# Mutating an antibody Fv against Listeria welshimeri lwe2240

The starting design is an antibody Fv with no reliably modelled position on its target, the UPF0342 protein lwe2240 from Listeria welshimeri serovar 6b. All structures and binding effects described here are computed, not measured.

Target: MAVNIYDLAHDLDKGIRETPEFLSLQDAYREVNENADAKAKFERFRDVQVTIQEKQMTGQEIDDETVNVAQEVAQEVQENELIVKLMEKEQAMSTIINDLNRIIMTPLQDLYNVSND

Starting design: VH: QVQLVQSGAEVKKPGASVKVSCKASGYTFGEFAIHWVRQAPGQGLEWVGWISIKQPKTFYAQKFRGRVTMTRDTSISTAYMELSRLRSDDTAVYYCARPTSSYFGILLEYWGRGTLVTVSS VL: QAVLTQPPSVSGAPGQRVTISCTGSSSNINKGSLVHWYQQLPGTAPKLLIYGNFFRPSGVPDRFSGSKSGTSASLAITGLQAEDEADYYCQSHLIRERQNVFGGGTQLTVL

Residues are numbered sequentially along each chain. Each step mutates the template, meaning the best design so far.

## Step 1

Heavy-chain G26W and S101Y with light-chain G32S leave predicted binding about the same. The model does place this variant: heavy-chain Trp26 meets target Tyr112 and Val114, heavy-chain Tyr101 meets target Gln53 and Met57, and light-chain Ser32 meets target Gln71 and Gln75. These contacts bring no net advantage, so the starting design remains the template.

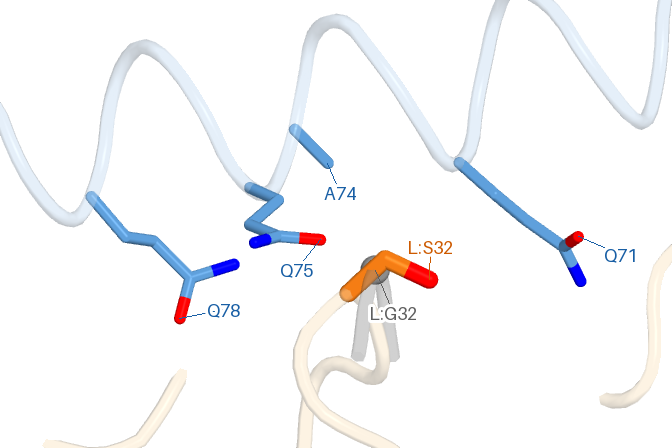
Light-chain G32S near target Gln71 and Gln75, with the old residue gray, the new orange and the target blue. Only one of the repeated predictions is pictured each time, with dashes for its possible hydrogen bonds; a bond that most other predictions lack is treated as absent in the text.

## Step 2

Light-chain R98N underperforms in silico and is dropped. It removes a positive charge from CDR-L3, but neither version docks reliably, so contacts cannot explain the decline.

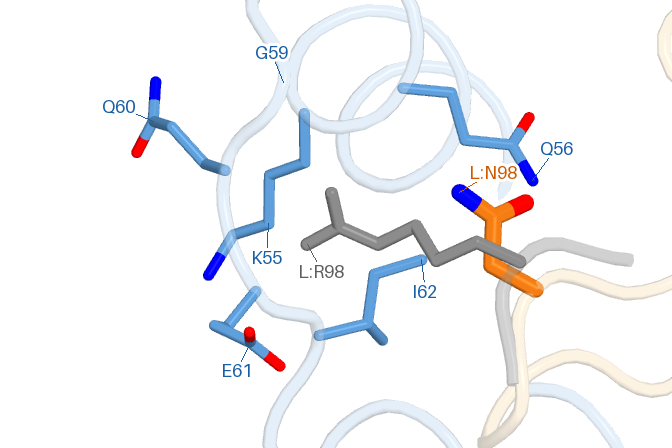
Light-chain R98N with target Gln56, Gln60 and Glu61.

## Step 3

Light-chain N28K, L34F, V35I and R98Q are predicted to boost binding greatly, and this variant becomes the template. The Fv now has a defined pose, with Phe34 of CDR-L1 against target Phe45, Ala74 and Gln78. Light-chain Gln98 grazes target Gln56 and Gln60, while light-chain Lys28 and Ile35 make no lasting contact. An aromatic ring plausibly suits this partly hydrophobic helical patch, although no single mutation can be credited.

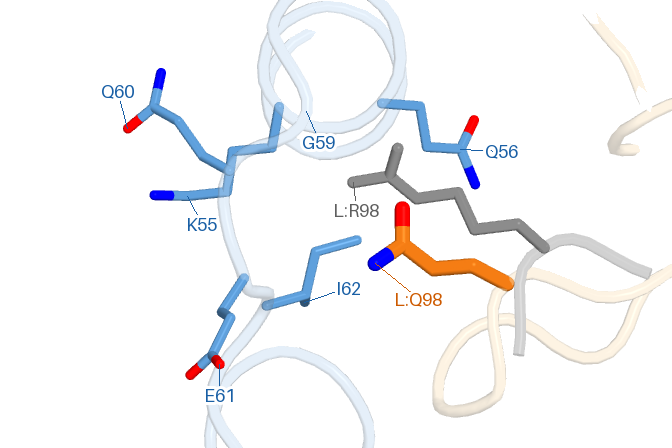
Light-chain R98Q with target Gln56 and Gln60.

## Step 4

Heavy-chain E31D, K54L and Y103R with light-chain I95L perform like the template in silico and are not kept. In CDR-H3, Tyr103 contacts target Phe45 and hydrogen-bonds to Arg46; its arginine replacement lies against target Phe42, Phe45 and Met87 and forms a salt bridge with Glu90. Light-chain Leu95 keeps target Ile52 and trades Ile62 for Val67. Heavy-chain positions 31 and 54 have no steady contacts. Light-chain Phe34 loses target Phe45, so gains and losses may cancel.

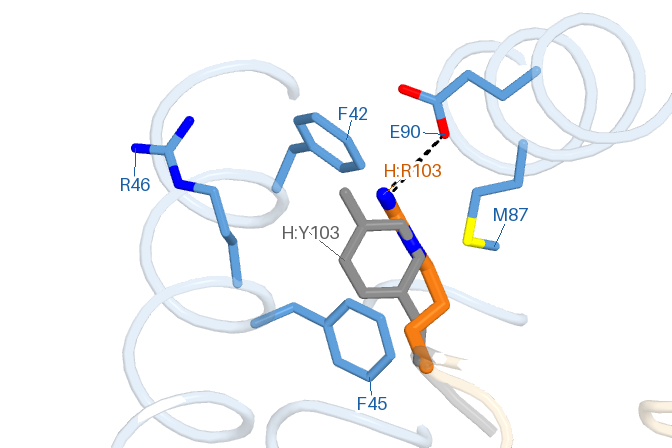
Heavy-chain Y103R with target Phe45, Arg46 and Glu90.

## Step 5

Predicted binding hardly moves with heavy-chain S52V and light-chain F54I and H93F, and the template stands. Heavy-chain position 52 loses target Met57, light-chain position 54 loosens against target Val84, and light-chain Phe93 cannot make the histidine's hydrogen bond to target Gln56. A new salt bridge between heavy-chain Lys23 and target Asp117 may compensate.

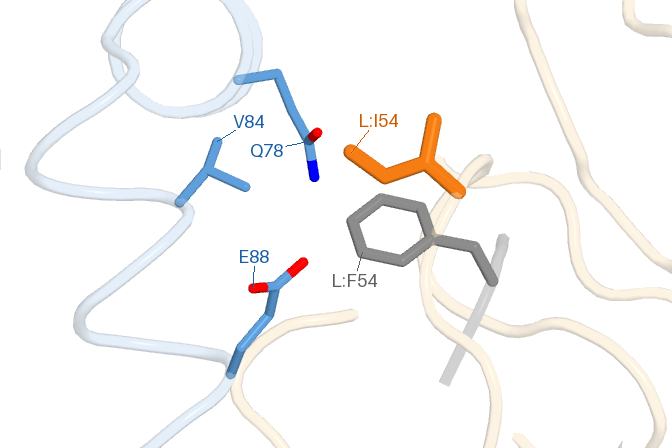
Light-chain F54I with target Gln78, Val84 and Glu88.

## Step 6

Heavy-chain S52L and I106V with light-chain Q98N are neutral in silico and are set aside. Heavy-chain Leu52 touches target Met57 as serine does, heavy-chain position 106 still lacks a stable partner, and light-chain Asn98 only brushes target Gln56.

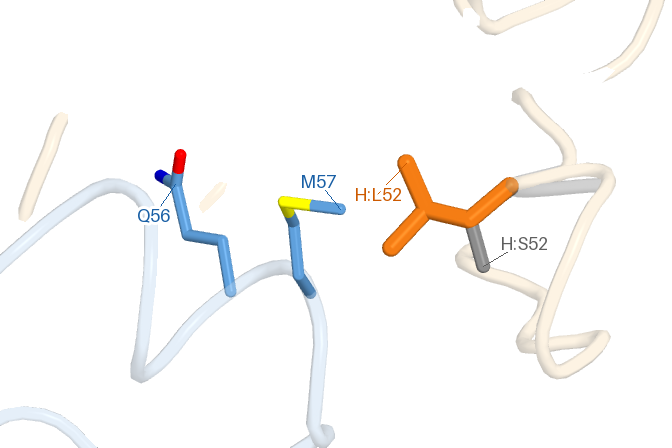
Heavy-chain S52L near target Gln56 and Met57, with the old binder superimposed on the new pose.

## Step 7

Heavy-chain W50D and Y103Q with light-chain F54M and R96H are predicted to weaken binding sharply and are discarded. The defined pose disappears. In the template, heavy-chain Trp50 rests against target Gln56, while light-chain Arg96 forms a salt bridge with target Asp64 and hydrogen-bonds to Asn68. Histidine, shorter and mostly uncharged, probably cannot do the same, but three aromatic residues also go, so the cause is unresolved.

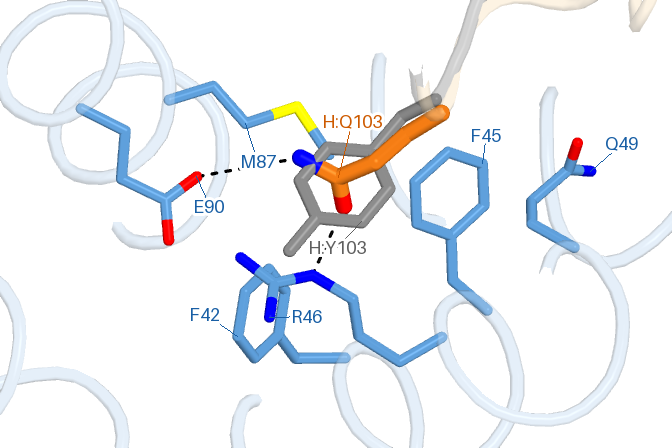
Heavy-chain Y103Q with target Phe45, Arg46 and Glu90.

## Step 8

Heavy-chain W50Y with light-chain K31T, S33N and F55L gives a poorer predicted binder, which is not adopted. Heavy-chain Tyr50 scarcely reaches target Gln56, and light-chain Leu55 keeps target Glu88 but loses Met87. Light-chain Thr31 gains a hydrogen bond to target Gln75, while light-chain position 33 stays marginal. The larger aromatic side chains may cover the surface better.

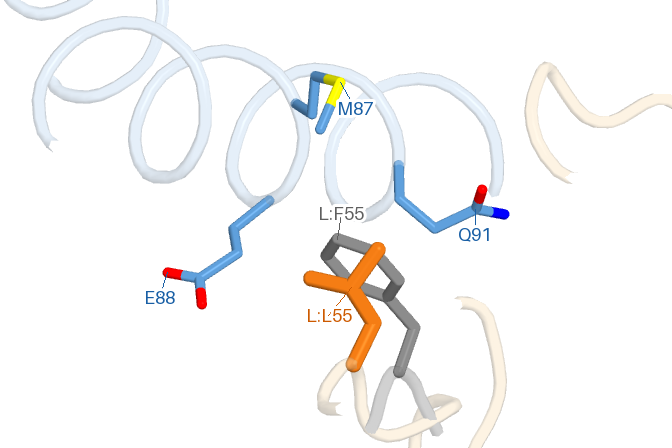
Light-chain F55L with target Met87, Glu88 and Gln91.

## Step 9

Light-chain N30S makes no appreciable difference to predicted binding, leaving the template unchanged. Serine still touches target Gln71 but lacks the asparagine's hydrogen bond, suggesting that this bond is dispensable.

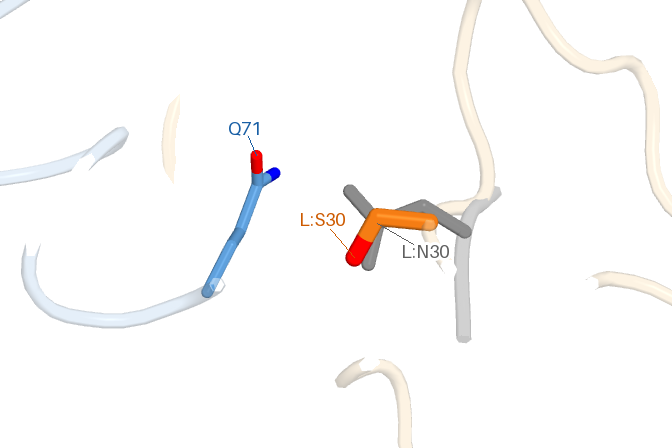
Light-chain N30S with target Gln71.

## Step 10

Heavy-chain P56G and K57R with light-chain N30S and P57A roughly match the template in silico and are not retained. Heavy-chain Arg57 keeps the lysine's contacts with target Thr58 and Gly59 and adds a hydrogen bond to the Met57 backbone. Neither proline site engages the target steadily. Light-chain Phe34 loses target Phe45 and Ala74, possibly offsetting the added bond.

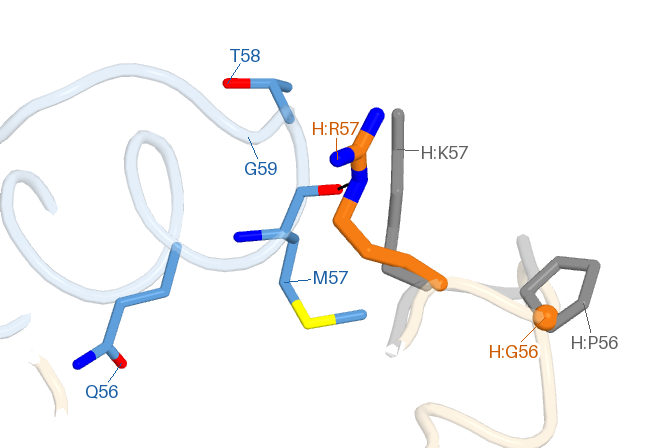
Heavy-chain K57R and P56G near target Met57, Thr58 and Gly59, with the old binder superimposed on the new pose.

## Step 11

Heavy-chain W50N and K57L with light-chain G32L and Y51D are predicted to diminish binding severely, and the template stays. The Fv can no longer be placed reliably. In the template, the light-chain Gly32 backbone hydrogen-bonds to target Gln78, and light-chain framework Tyr51 to target Gln91. Leucine may crowd the former site and aspartate fall short of the latter, though the heavy-chain changes facing target Gln56 to Gly59 could matter as much.

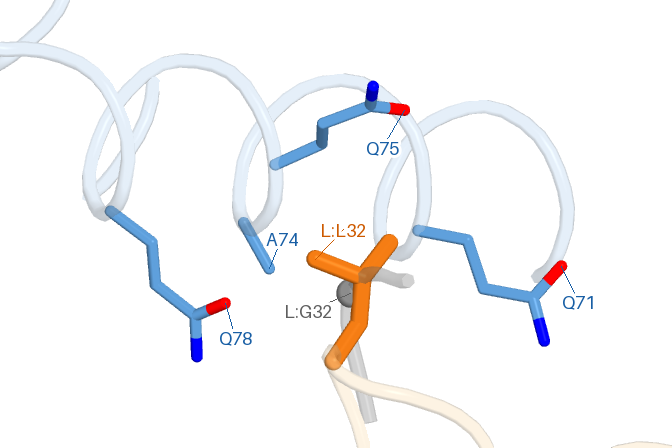
Light-chain G32L with target Gln75 and Gln78.

## Step 12

With light-chain F54I, H93M and I95L, predicted binding stays level and the template holds. Light-chain Ile54 only skims target Val84, light-chain Met93 gives up the hydrogen bond to target Gln56, and light-chain Leu95 retains target Ile52 but not Ile62. New contacts from heavy-chain Gln1 to target Gln109 and Asp117 may balance these losses.

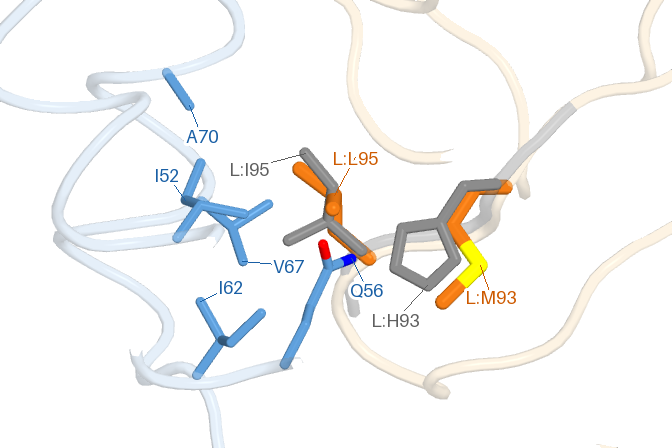
Light-chain I95L and H93M with target Ile52, Gln56 and Ile62.

## Step 13

Light-chain N30S, F54I and I95L slightly outperform the template in silico and are carried forward. Light-chain Leu95 contacts target Ile52 and Val67 rather than Ile52 and Ile62, remaining in hydrophobic surroundings. Light-chain Ser30 and Ile54 merely graze target Gln71 and Glu88, respectively. Each mutation also appears in neutral variants, and the contacts do not clearly explain this small gain.

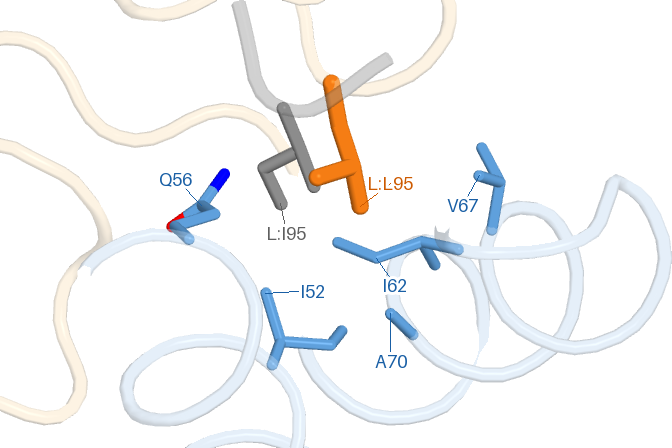
Light-chain I95L with target Ile52, Ile62 and Val67.

## Step 14

Heavy-chain Y103R is predicted to strengthen binding and joins the template. In this background the tyrosine contacts target Phe45 and Gln49 and hydrogen-bonds to Glu90. Arginine keeps target Gln49 and forms a salt bridge with Glu90, so charge pairing is a likely contributor. The same bridge brings no net gain in step 4, suggesting that the accompanying mutations matter.

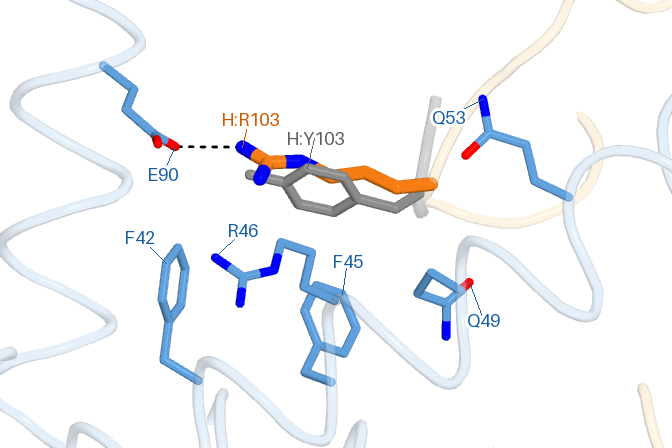
Heavy-chain Y103R with target Phe45, Gln49 and Glu90.

## Step 15

Heavy-chain S52V yields a better predicted binder and is kept. Valine forfeits the serine's hydrogen bond to the target Thr58 backbone and makes only glancing contacts. The pose shifts, bringing heavy-chain Trp50 against target Gln56, and heavy-chain Lys57 and Phe59 against target Gly59. The benefit therefore seems indirect, and may depend on context, since the combination containing S52V in step 5 is neutral.

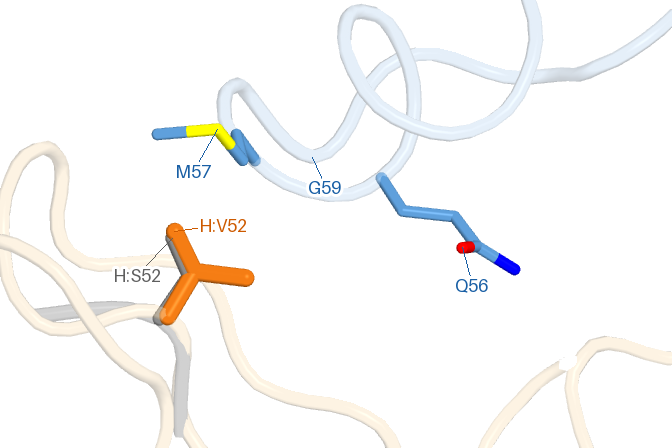
Heavy-chain S52V near target Gln56, Met57 and Gly59, with the old binder superimposed on the new pose.

## The final design

The best design, from step 15, is a far better predicted binder than the start and has a confidently modelled interface. It carries heavy-chain S52V and Y103R and light-chain N28K, N30S, L34F, V35I, F54I, I95L and R98Q.

Final design: VH: QVQLVQSGAEVKKPGASVKVSCKASGYTFGEFAIHWVRQAPGQGLEWVGWIVIKQPKTFYAQKFRGRVTMTRDTSISTAYMELSRLRSDDTAVYYCARPTSSRFGILLEYWGRGTLVTVSS VL: QAVLTQPPSVSGAPGQRVTISCTGSSSKISKGSFIHWYQQLPGTAPKLLIYGNIFRPSGVPDRFSGSKSGTSASLAITGLQAEDEADYYCQSHLLREQQNVFGGGTQLTVL

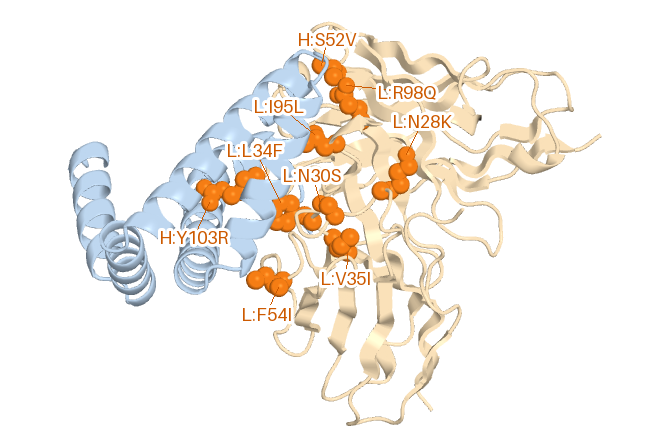
The final complex, with the target pale blue, the binder pale orange and mutated side chains as orange spheres.

## What this target wants

The predictions favor aromatic cover for the target's helices: light-chain Phe34 and heavy-chain Phe104 against target Phe45, light-chain Phe55 against target Met87, and heavy-chain Trp50 against target Gln56. An aliphatic side chain at light-chain position 95 suits target Ile52, Ile62 and Val67.

They also favor arginines at heavy-chain position 103 and light-chain position 96, paired with target Glu90 and Asp64, respectively. Light-chain Gly32 and Tyr51 supply hydrogen bonds to target Gln78 and Gln91. In the final background, valine is preferred to serine at heavy-chain position 52.

The predictions disfavor combinations that shrink heavy-chain Trp50 while replacing light-chain Gly32, Tyr51, Phe55 or Arg96, although none of these positions is tested alone. Added contacts with the target's C-terminal tail bring no evident predicted gain.